The target is an Ig-like C2-type domain of human leucine-rich repeats and immunoglobulin-like domains protein 3 (LRIG3). The site is a face of beta strands with exposed hydrophobic side chains, bordered by loops that carry charged residues. The binder is a 71-residue minibinder with three helices.

Target sequence: PSFLRPLLDRTVTKGETAVLQCIAGGSPPPKLNWTKDDSPLVVTERHFFAAGNQLLIIVDSDVSDAGKYTCEMSNTLGTERGNVRLS

Starting binder sequence: SARARLDKSIRELLPVFIAMARGDPKYVAFPEDRGFFKNDAIDLLRELIRSKKLSKAVKREARRALKIAQQ

The two are predicted to dock like this:
């Protein structure tokens, strides 16, 4: 699998909505998973996934949301990871 | 309450879906992805309208957002 677009870091102010994106390609189509600071992402009512997990949306952002988010895409041919920093 | 927190989060999400559907560069960084984001935003709004977990008021707001997104 591969990233179809460059990964873009995001900067948001407290209370804004952050949209982190990881646009994936590959054959077979990959499955996507997100982690934060090298640990499982704690998904709350402020976290939403869109477009087959290619978008991670965090509403009403808080300082605790800042950090390194890793998008992992995998299929039977391999696994690729990319990082997005939210600040 | 959990219901109130979910309703609040969804209300904040609706303008984001409208902006995504309209190709707002804050959310749609690459122009070649505009159609993809519009279709996905519309699909998500339809999912919210069908949800059994959301209040009628929030679903009514989601229906209004869907109309705007489709313009």
């Amino acid at each position: 699998p591969s990233f179809l677009r460059p990964l873009l870091d995001r900067t948001v102010t407290k209370g804004e909505t952050a949209v982190l994106q990881c646009i994936a390609g590959g054959s077979p189509p990959p499955k996507l998973n997100w982690t934060k600071d090298d640990s499982p992402l704690v998904v709350t009512e402020r976290h939403f996934f869109a477009a087959g997990n290619q978008l991670l949306i965090i509403v009403d952002s808080d300082v605790s949301d800042a950090g390194k988010y890793t998008c992992e895409m995998s299929n039977t041919l391999g696994t690729e990871r990319g990082n997005v920093r939210l600040s | 309450s959990a219901r109130a927190r979910l309703d609040k989060s969804i209300r904040e999400l609706l303008p984001v879906f409208i902006a995504m559907a309209r190709g707002d560069p804050k959310y749609v960084a690459f122009p070649e992805d505009r159609g993809f984001f519009k279709n996905d935003a519309i699909d998500l709004l339809r999912e919210l309208i069908r949800s059994k977990k959301l209040s009628k008021a929030v679903k009514r707001e989601a229906r209004r957002a869907l109309k705007i997104a489709q313009q």

Every structure and every judgment of binding here comes from computation, not from experiment.

In the starting design, helix 1 lays L13 against target F48, I57 and V59, near the target's acidic E45 and D60. The binder loop that follows sets F30 against target R5, P6 and L8, and helix 2 brings F36 and F37 onto target A51, I23 and L55. Each variant is made from, and compared with, the current lead, which at first is the starting design. Substitutions are always in the binder, and target residues are marked as such.

## Variant 1: K8Y + L13Y + F17A + Y27V

After K8Y + L13Y + F17A + Y27V, the predicted interaction is essentially undisturbed. In helix 1, Y8 rests against target D60 where K8 forms a salt bridge. Y13 keeps the leucine's contacts with target F48 and I57 but loses target V59, and A17 gives up a glancing contact with target I57. In the loop, Y27's packing against target V19 gives way to a backbone hydrogen bond from V27 to target Q21.

Nearby, binder V16 reaches target I57, while binder E12 loses its hydrogen bond to the backbone of target D60. Gains and losses may cancel, and the starting design remains the lead.

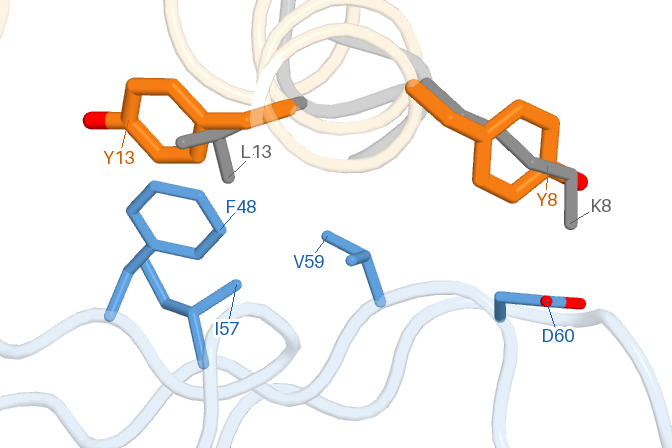
L13Y and K8Y beside target F48, I57, V59 and D60, with old side chains in gray, new ones in orange and target residues in blue. These views use one predicted model apiece and draw its polar contacts as dashes; the text follows the consensus of the predictions, so the two can differ.

## Variant 2: F30M

With F30M in place, the target is predicted to be engaged far worse than by the current lead. F30 sits in the binder loop and lies against target R5, P6 and L8. The methionine variant cannot be placed on the target reliably, so its contacts are unknown. A flat, rigid ring suits packing against proline and arginine, and a flexible methionine probably cannot anchor the loop in the same way. F30 stays.

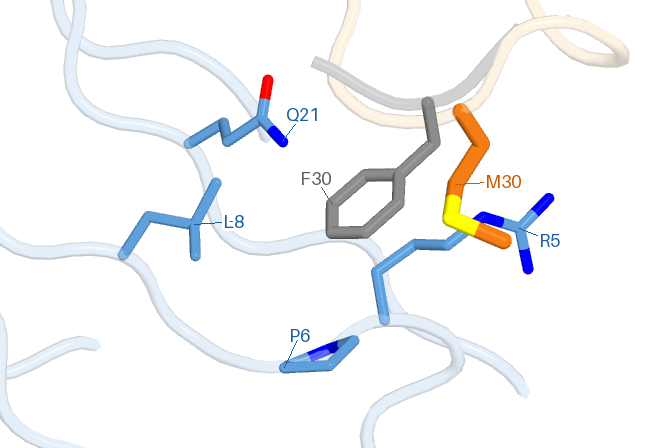
F30M, with the variant laid onto the earlier design's pose, beside target R5, P6, L8 and Q21.

## Variant 3: E32R + D40E

The computed interface for E32R + D40E is likely on a par with that of the current lead. Both positions are in helix 2. R32 still lies against target R5, although this brings two positive charges together. E40, like the aspartate before it, touches target A51 and hydrogen bonds to its backbone. Elsewhere, binder F17 gains contact with target I57 and binder F37 loses target I23. The charge at position 32 seems to matter little, and neither substitution is kept.

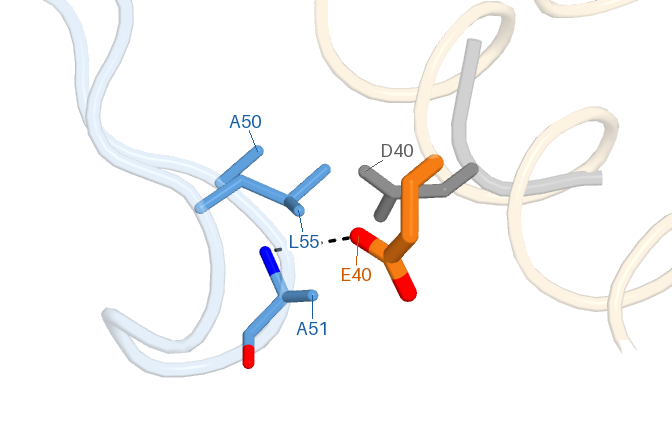
D40E beside target A50, A51 and L55.

## Variant 4: Q70T

The Q70T variant's engagement with the target is predicted to remain steady. Position 70 is at the end of helix 3, where neither glutamine nor threonine makes lasting contact with the target. Exchanging polar residues away from the interface would be expected to do little, and the lead is unchanged.

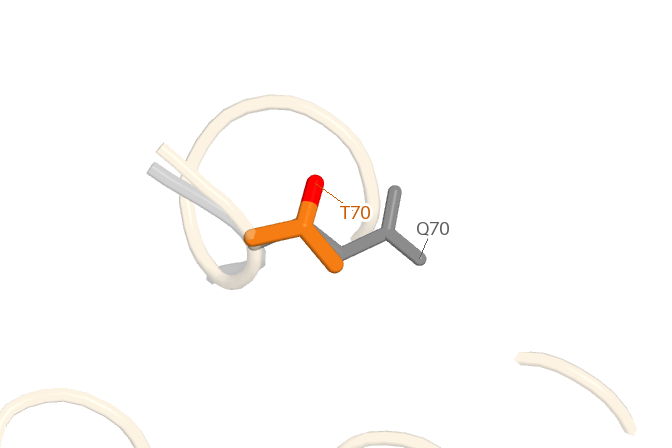
Q70T, with no target residue close enough to be drawn.

## Variant 5: A29D

Due to A29D, the predicted interaction is reinforced. In the binder loop, A29 only grazes target L8, R10 and Q21. Aspartate engages all three, packing against the leucine, forming a salt bridge with the arginine and hydrogen bonding to the glutamine. In helix 2, F36 takes over the contact with target I23 from F37, which now meets target Q21.

This is a single substitution, so the gain belongs to it. The likely reason is that the carboxylate finds polar partners that a methyl group cannot use. This variant becomes the current lead.

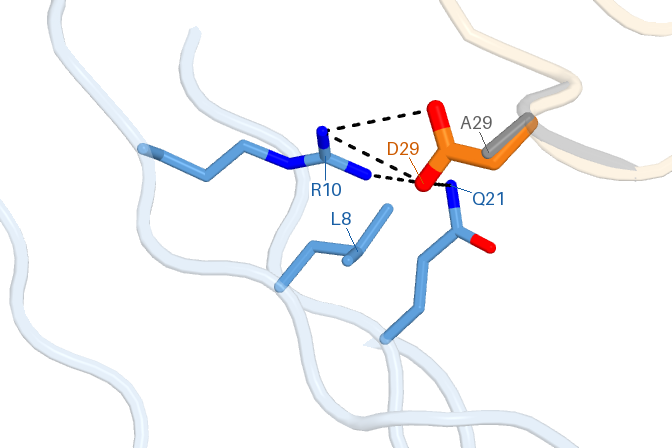
A29D beside target L8, R10 and Q21.

## Variant 6: E12K + F17L

With E12K + F17L in place, modelled engagement of the target is better than for the current lead. In helix 1, E12 touches target V59 and hydrogen bonds to the backbone of target D60, but this puts two negative charges close together. K12 instead lies against target D60 and forms a salt bridge with it. L17, like F17, only brushes target I57.

Binder F36 also gains target Q54, while binder D40 loses its hydrogen bond to target A51 and binder L44 eases off target A50. Relief of charge repulsion is the most plausible cause of the gain, although the two substitutions are not separated. Both are carried forward.

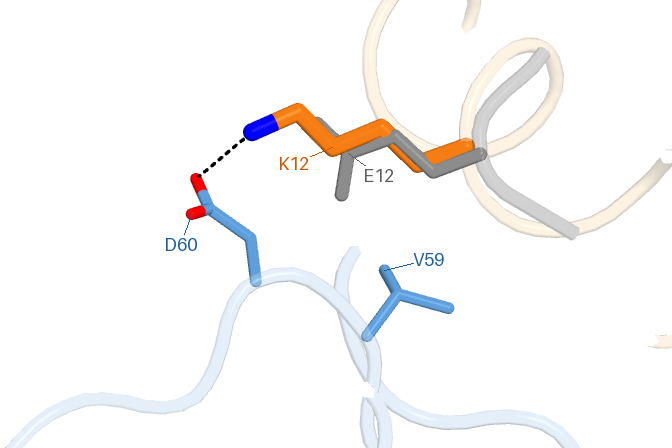
E12K beside target V59 and D60.

## Variant 7: R5Y + D29E + F37W + D40L

The computed interface for R5Y + D29E + F37W + D40L is likely far worse than that of the current lead. Y5 in helix 1 gives up the salt bridge to target E45. E29 keeps the bridge to target R10 but loses target L8 and Q21. In helix 2, W37 adds contact with target V19, and L40 spreads from target A51 onto target A50 and L55.

Despite this extra packing, binder F30 loses target L8 and binder F36 loses target Q54. The larger side chains may displace their neighbours, but no one substitution can be blamed. None is kept.

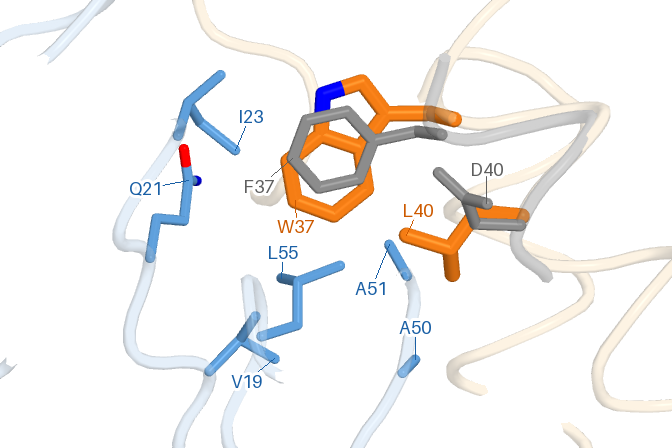
F37W and D40L beside target V19, Q21, I23, A50, A51 and L55.

## Variant 8: L13K + D29S

The L13K + D29S variant's predicted engagement with the target fades sharply. L13 covers target F48, I57 and V59, whereas K13 reaches only the first. Binder S9 and I10 come away from target F48 as binder V16 and L17 move onto it. S29 hydrogen bonds to target R10 and Q21, but lacks the salt bridge and the contact with target L8.

A charged side chain on a hydrophobic patch is probably costly, and the loss of the aspartate may add to that cost. The lead stays as it is.

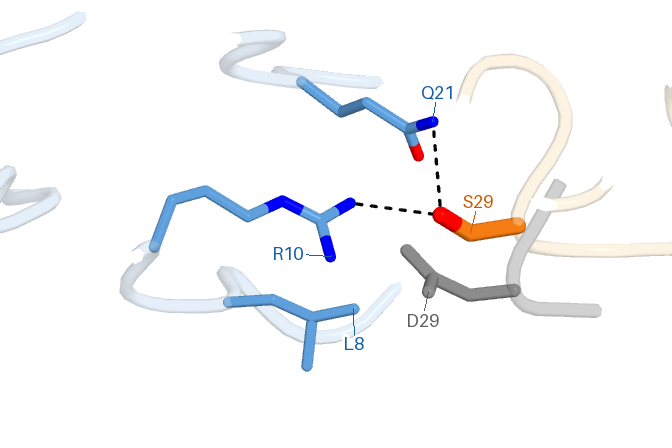
D29S beside target L8, R10 and Q21.

## Variant 9: L13Y + L44H

Due to L13Y + L44H, the predicted interaction is undermined. Y13 retains the leucine's contacts with target F48, I57 and V59. In helix 2, H44 settles against target A50, which L44 only skims. Binder K12 and D40 gain contacts, while binder F36 loses target I23 and Q54.

The contacts do not clearly explain the result. Both substitutions bring polar groups to hydrophobic surface, but L13Y is also part of the neutral variant 1, so it is not necessarily the cause. Neither is kept.

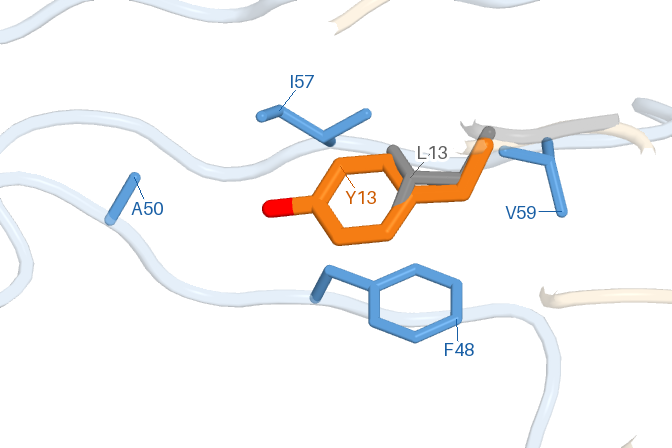
L13Y with target F48, A50, I57 and V59.

## Variant 10: R5S + D29Y

With R5S + D29Y in place, the target is expected to be engaged about as well as by the current lead. S5 still touches target E45, with a hydrogen bond in place of the salt bridge. Y29 lies across target L8, R10 and Q21 and hydrogen bonds to the arginine, and binder F37 regains target I23.

Position 29 apparently can do without a negative charge when its side chain engages the same target residues by other means. The lead retains R5 and D29.

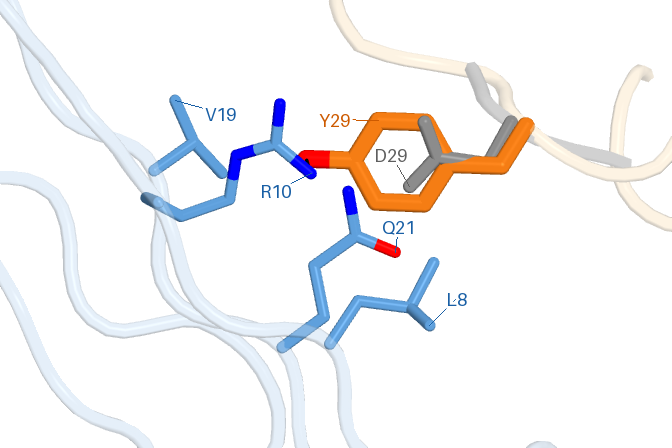
D29Y beside target L8, R10, V19 and Q21.

## Variant 11: D33Q

The computed interface for D33Q is likely worse than that of the current lead. In helix 2, D33 lies against target R5 and forms a salt bridge with it. The neutral Q33 hydrogen bonds to target Q21 instead, and binder F36 loses target Q54. Binder E32 picks up a salt bridge to target R5, yet the variant still falls short. This suggests that position 33 is the better place for that acid, and D33 stays.

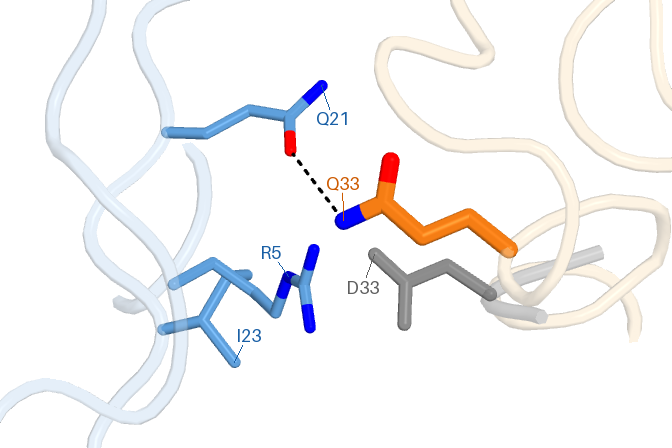
D33Q beside target R5, Q21 and I23.

## Variant 12: D29G + F30M

The D29G + F30M variant's engagement with the target is predicted to fade. Having no side chain, G29 keeps none of the aspartate's contacts with target L8, R10 and Q21. M30 only grazes target R5, where F30 covers target R5, P6 and L8. Variants 2 and 5 suggest that both losses contribute, though their shares are unknown. The lead is unchanged.

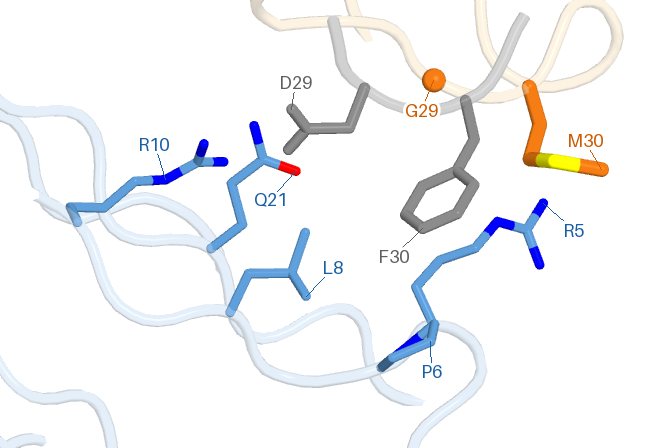
F30M and D29G beside target R5, P6, L8, R10 and Q21.

## Variant 13: S9H + F37Q

Due to S9H + F37Q, the predicted interaction is severely undermined. In helix 1, S9 touches target F48 and hydrogen bonds to the backbone of target E45. The larger H9 lies against target E45, R46 and V59 instead. In helix 2, Q37 hardly reaches target Q21 and L55, both of which F37 covers.

Binder M20 gains target V19 and L55, but binder R5 loses its packing against target E45 and binder F36 loses target I23. Crowding at position 9, removal of the ring at 37, or both could be responsible. Neither substitution is kept.

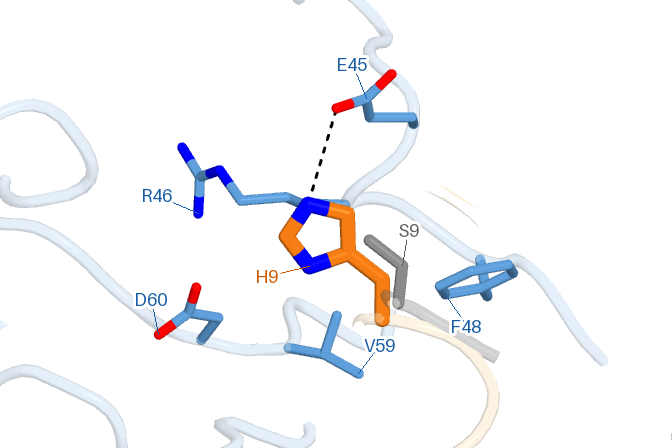
S9H beside target E45, R46, F48, V59 and D60.

## Variant 14: K12N

With K12N in place, predicted engagement is about as good as for the current lead. N12 rests against target V59 and gives up the lysine's salt bridge to target D60 at no evident cost. This suggests that any benefit from position 12 in variant 6 comes more from removing the acid than from forming the bridge. K12 remains in the lead.

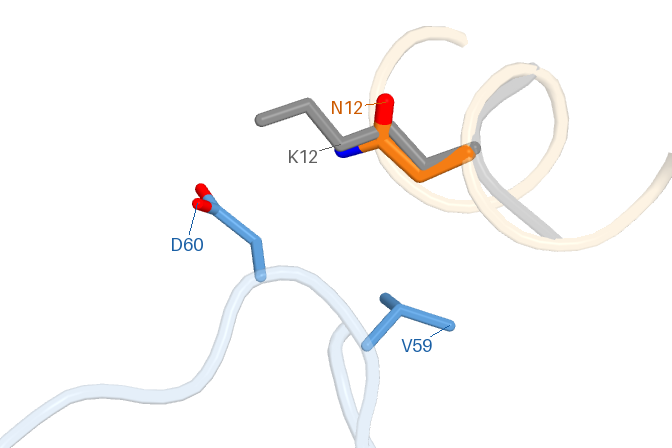
K12N beside target V59 and D60.

## Variant 15: S9A + I10V + D40A + Q70E

The computed interface for S9A + I10V + D40A + Q70E is likely better than that of the current lead. In helix 1, A9 and V10 both stay against target F48, though the serine's hydrogen bond to target E45 is gone. A40 only skims target A50, A51 and L55, where D40 rests on target A51. E70, like Q70, makes no lasting contact.

No new interaction accounts for the gain. Smaller, nonpolar side chains may let the helices sit more comfortably, and removing D40 may avoid the cost of shielding a charge from water. All four substitutions pass into the lead, with none credited individually.

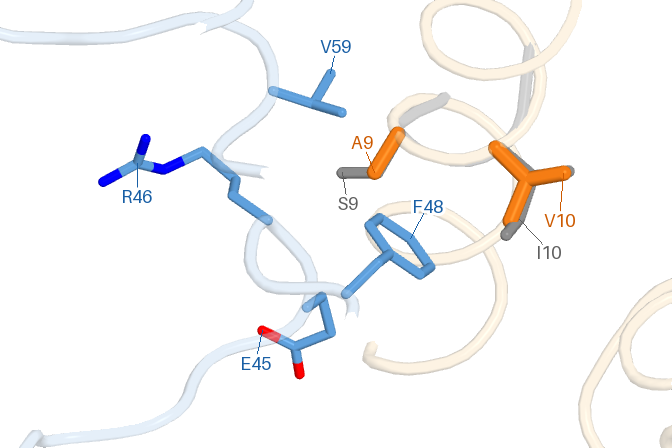
S9A and I10V beside target E45, R46, F48 and V59.

## Variant 16: K8Q + K12A + K26E + F37N

The K8Q + K12A + K26E + F37N variant's predicted engagement with the target falls steeply. The binder adopts a different pose. Q8 meets target V59, where K8 grazes target D60, and A12 lies against target T17, with the salt bridge to target D60 gone. Loop position 26 moves from a faint contact with target E16 to rest against target R5. N37 hydrogen bonds to target Q54 instead of covering target Q21 and L55.

Loss of F37 is a plausible cause, since variants 7 and 13 also replace it and also fare far worse, but it is never changed alone. These substitutions are dropped.

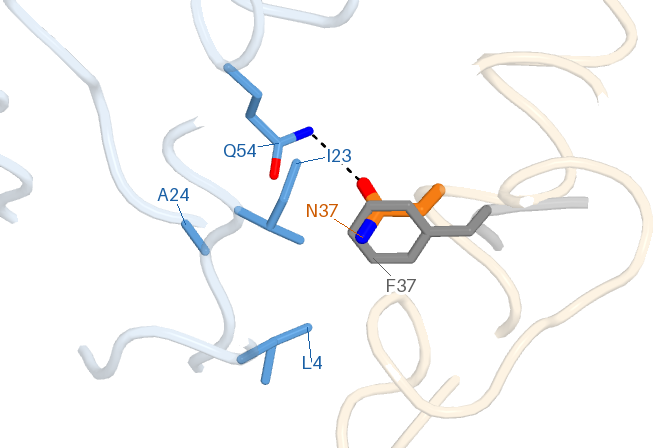
F37N, with the old binder laid onto the new pose, beside target L4, I23, A24 and Q54.

## The final design

The best design overall is variant 15, which differs from the start by S9A + I10V + E12K + F17L + A29D + D40A + Q70E. It is predicted to engage the target far better than the starting design, and its interface is modelled with confidence.

Final binder sequence: SARARLDKAVRKLLPVLIAMARGDPKYVDFPEDRGFFKNAAIDLLRELIRSKKLSKAVKREARRALKIAEQ

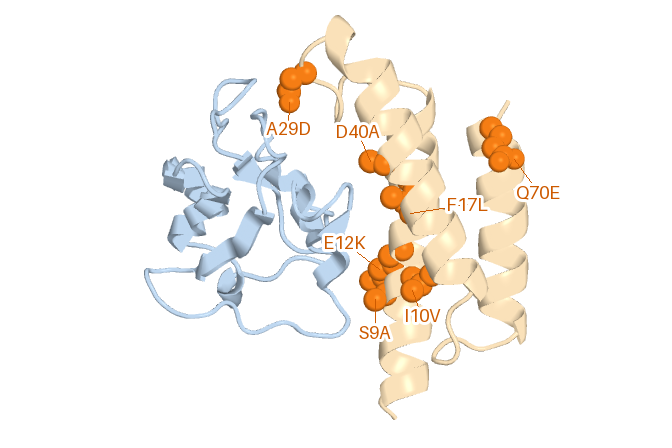
The whole final complex, with the target in pale blue, the binder in pale orange and the side chains that differ from the start as orange spheres.

## What this target wants from a binder

The predictions favor hydrophobic cover over the target's strands. Binder L13 spans target F48, I57 and V59, with L6, A9 and V10 of the binder gathered around target F48. On helix 2, F36 and F37 together cover target Q21, I23, A51, Q54 and L55. In the binder loop, phenylalanine at position 30, against target R5 and P6, has the strongest support from a single substitution.

Around this core, the predictions favor matched polar partners: aspartate at binder position 33 for target R5, and aspartate at 29 for target R10 and Q21, with tyrosine a possible alternative at 29. Lysine and asparagine serve about equally at binder position 12, near target D60. Binder positions 32 and 70 appear tolerant, and alanine suffices at 40.

The changes predicted most clearly to weaken binding are methionine at binder position 30, glutamine at 33 and a return to alanine at 29. The evidence from combined substitutions is less direct, but it argues against an acid at 12, a charge at 13, a bulky residue at 9, and either a larger or a polar replacement for F37.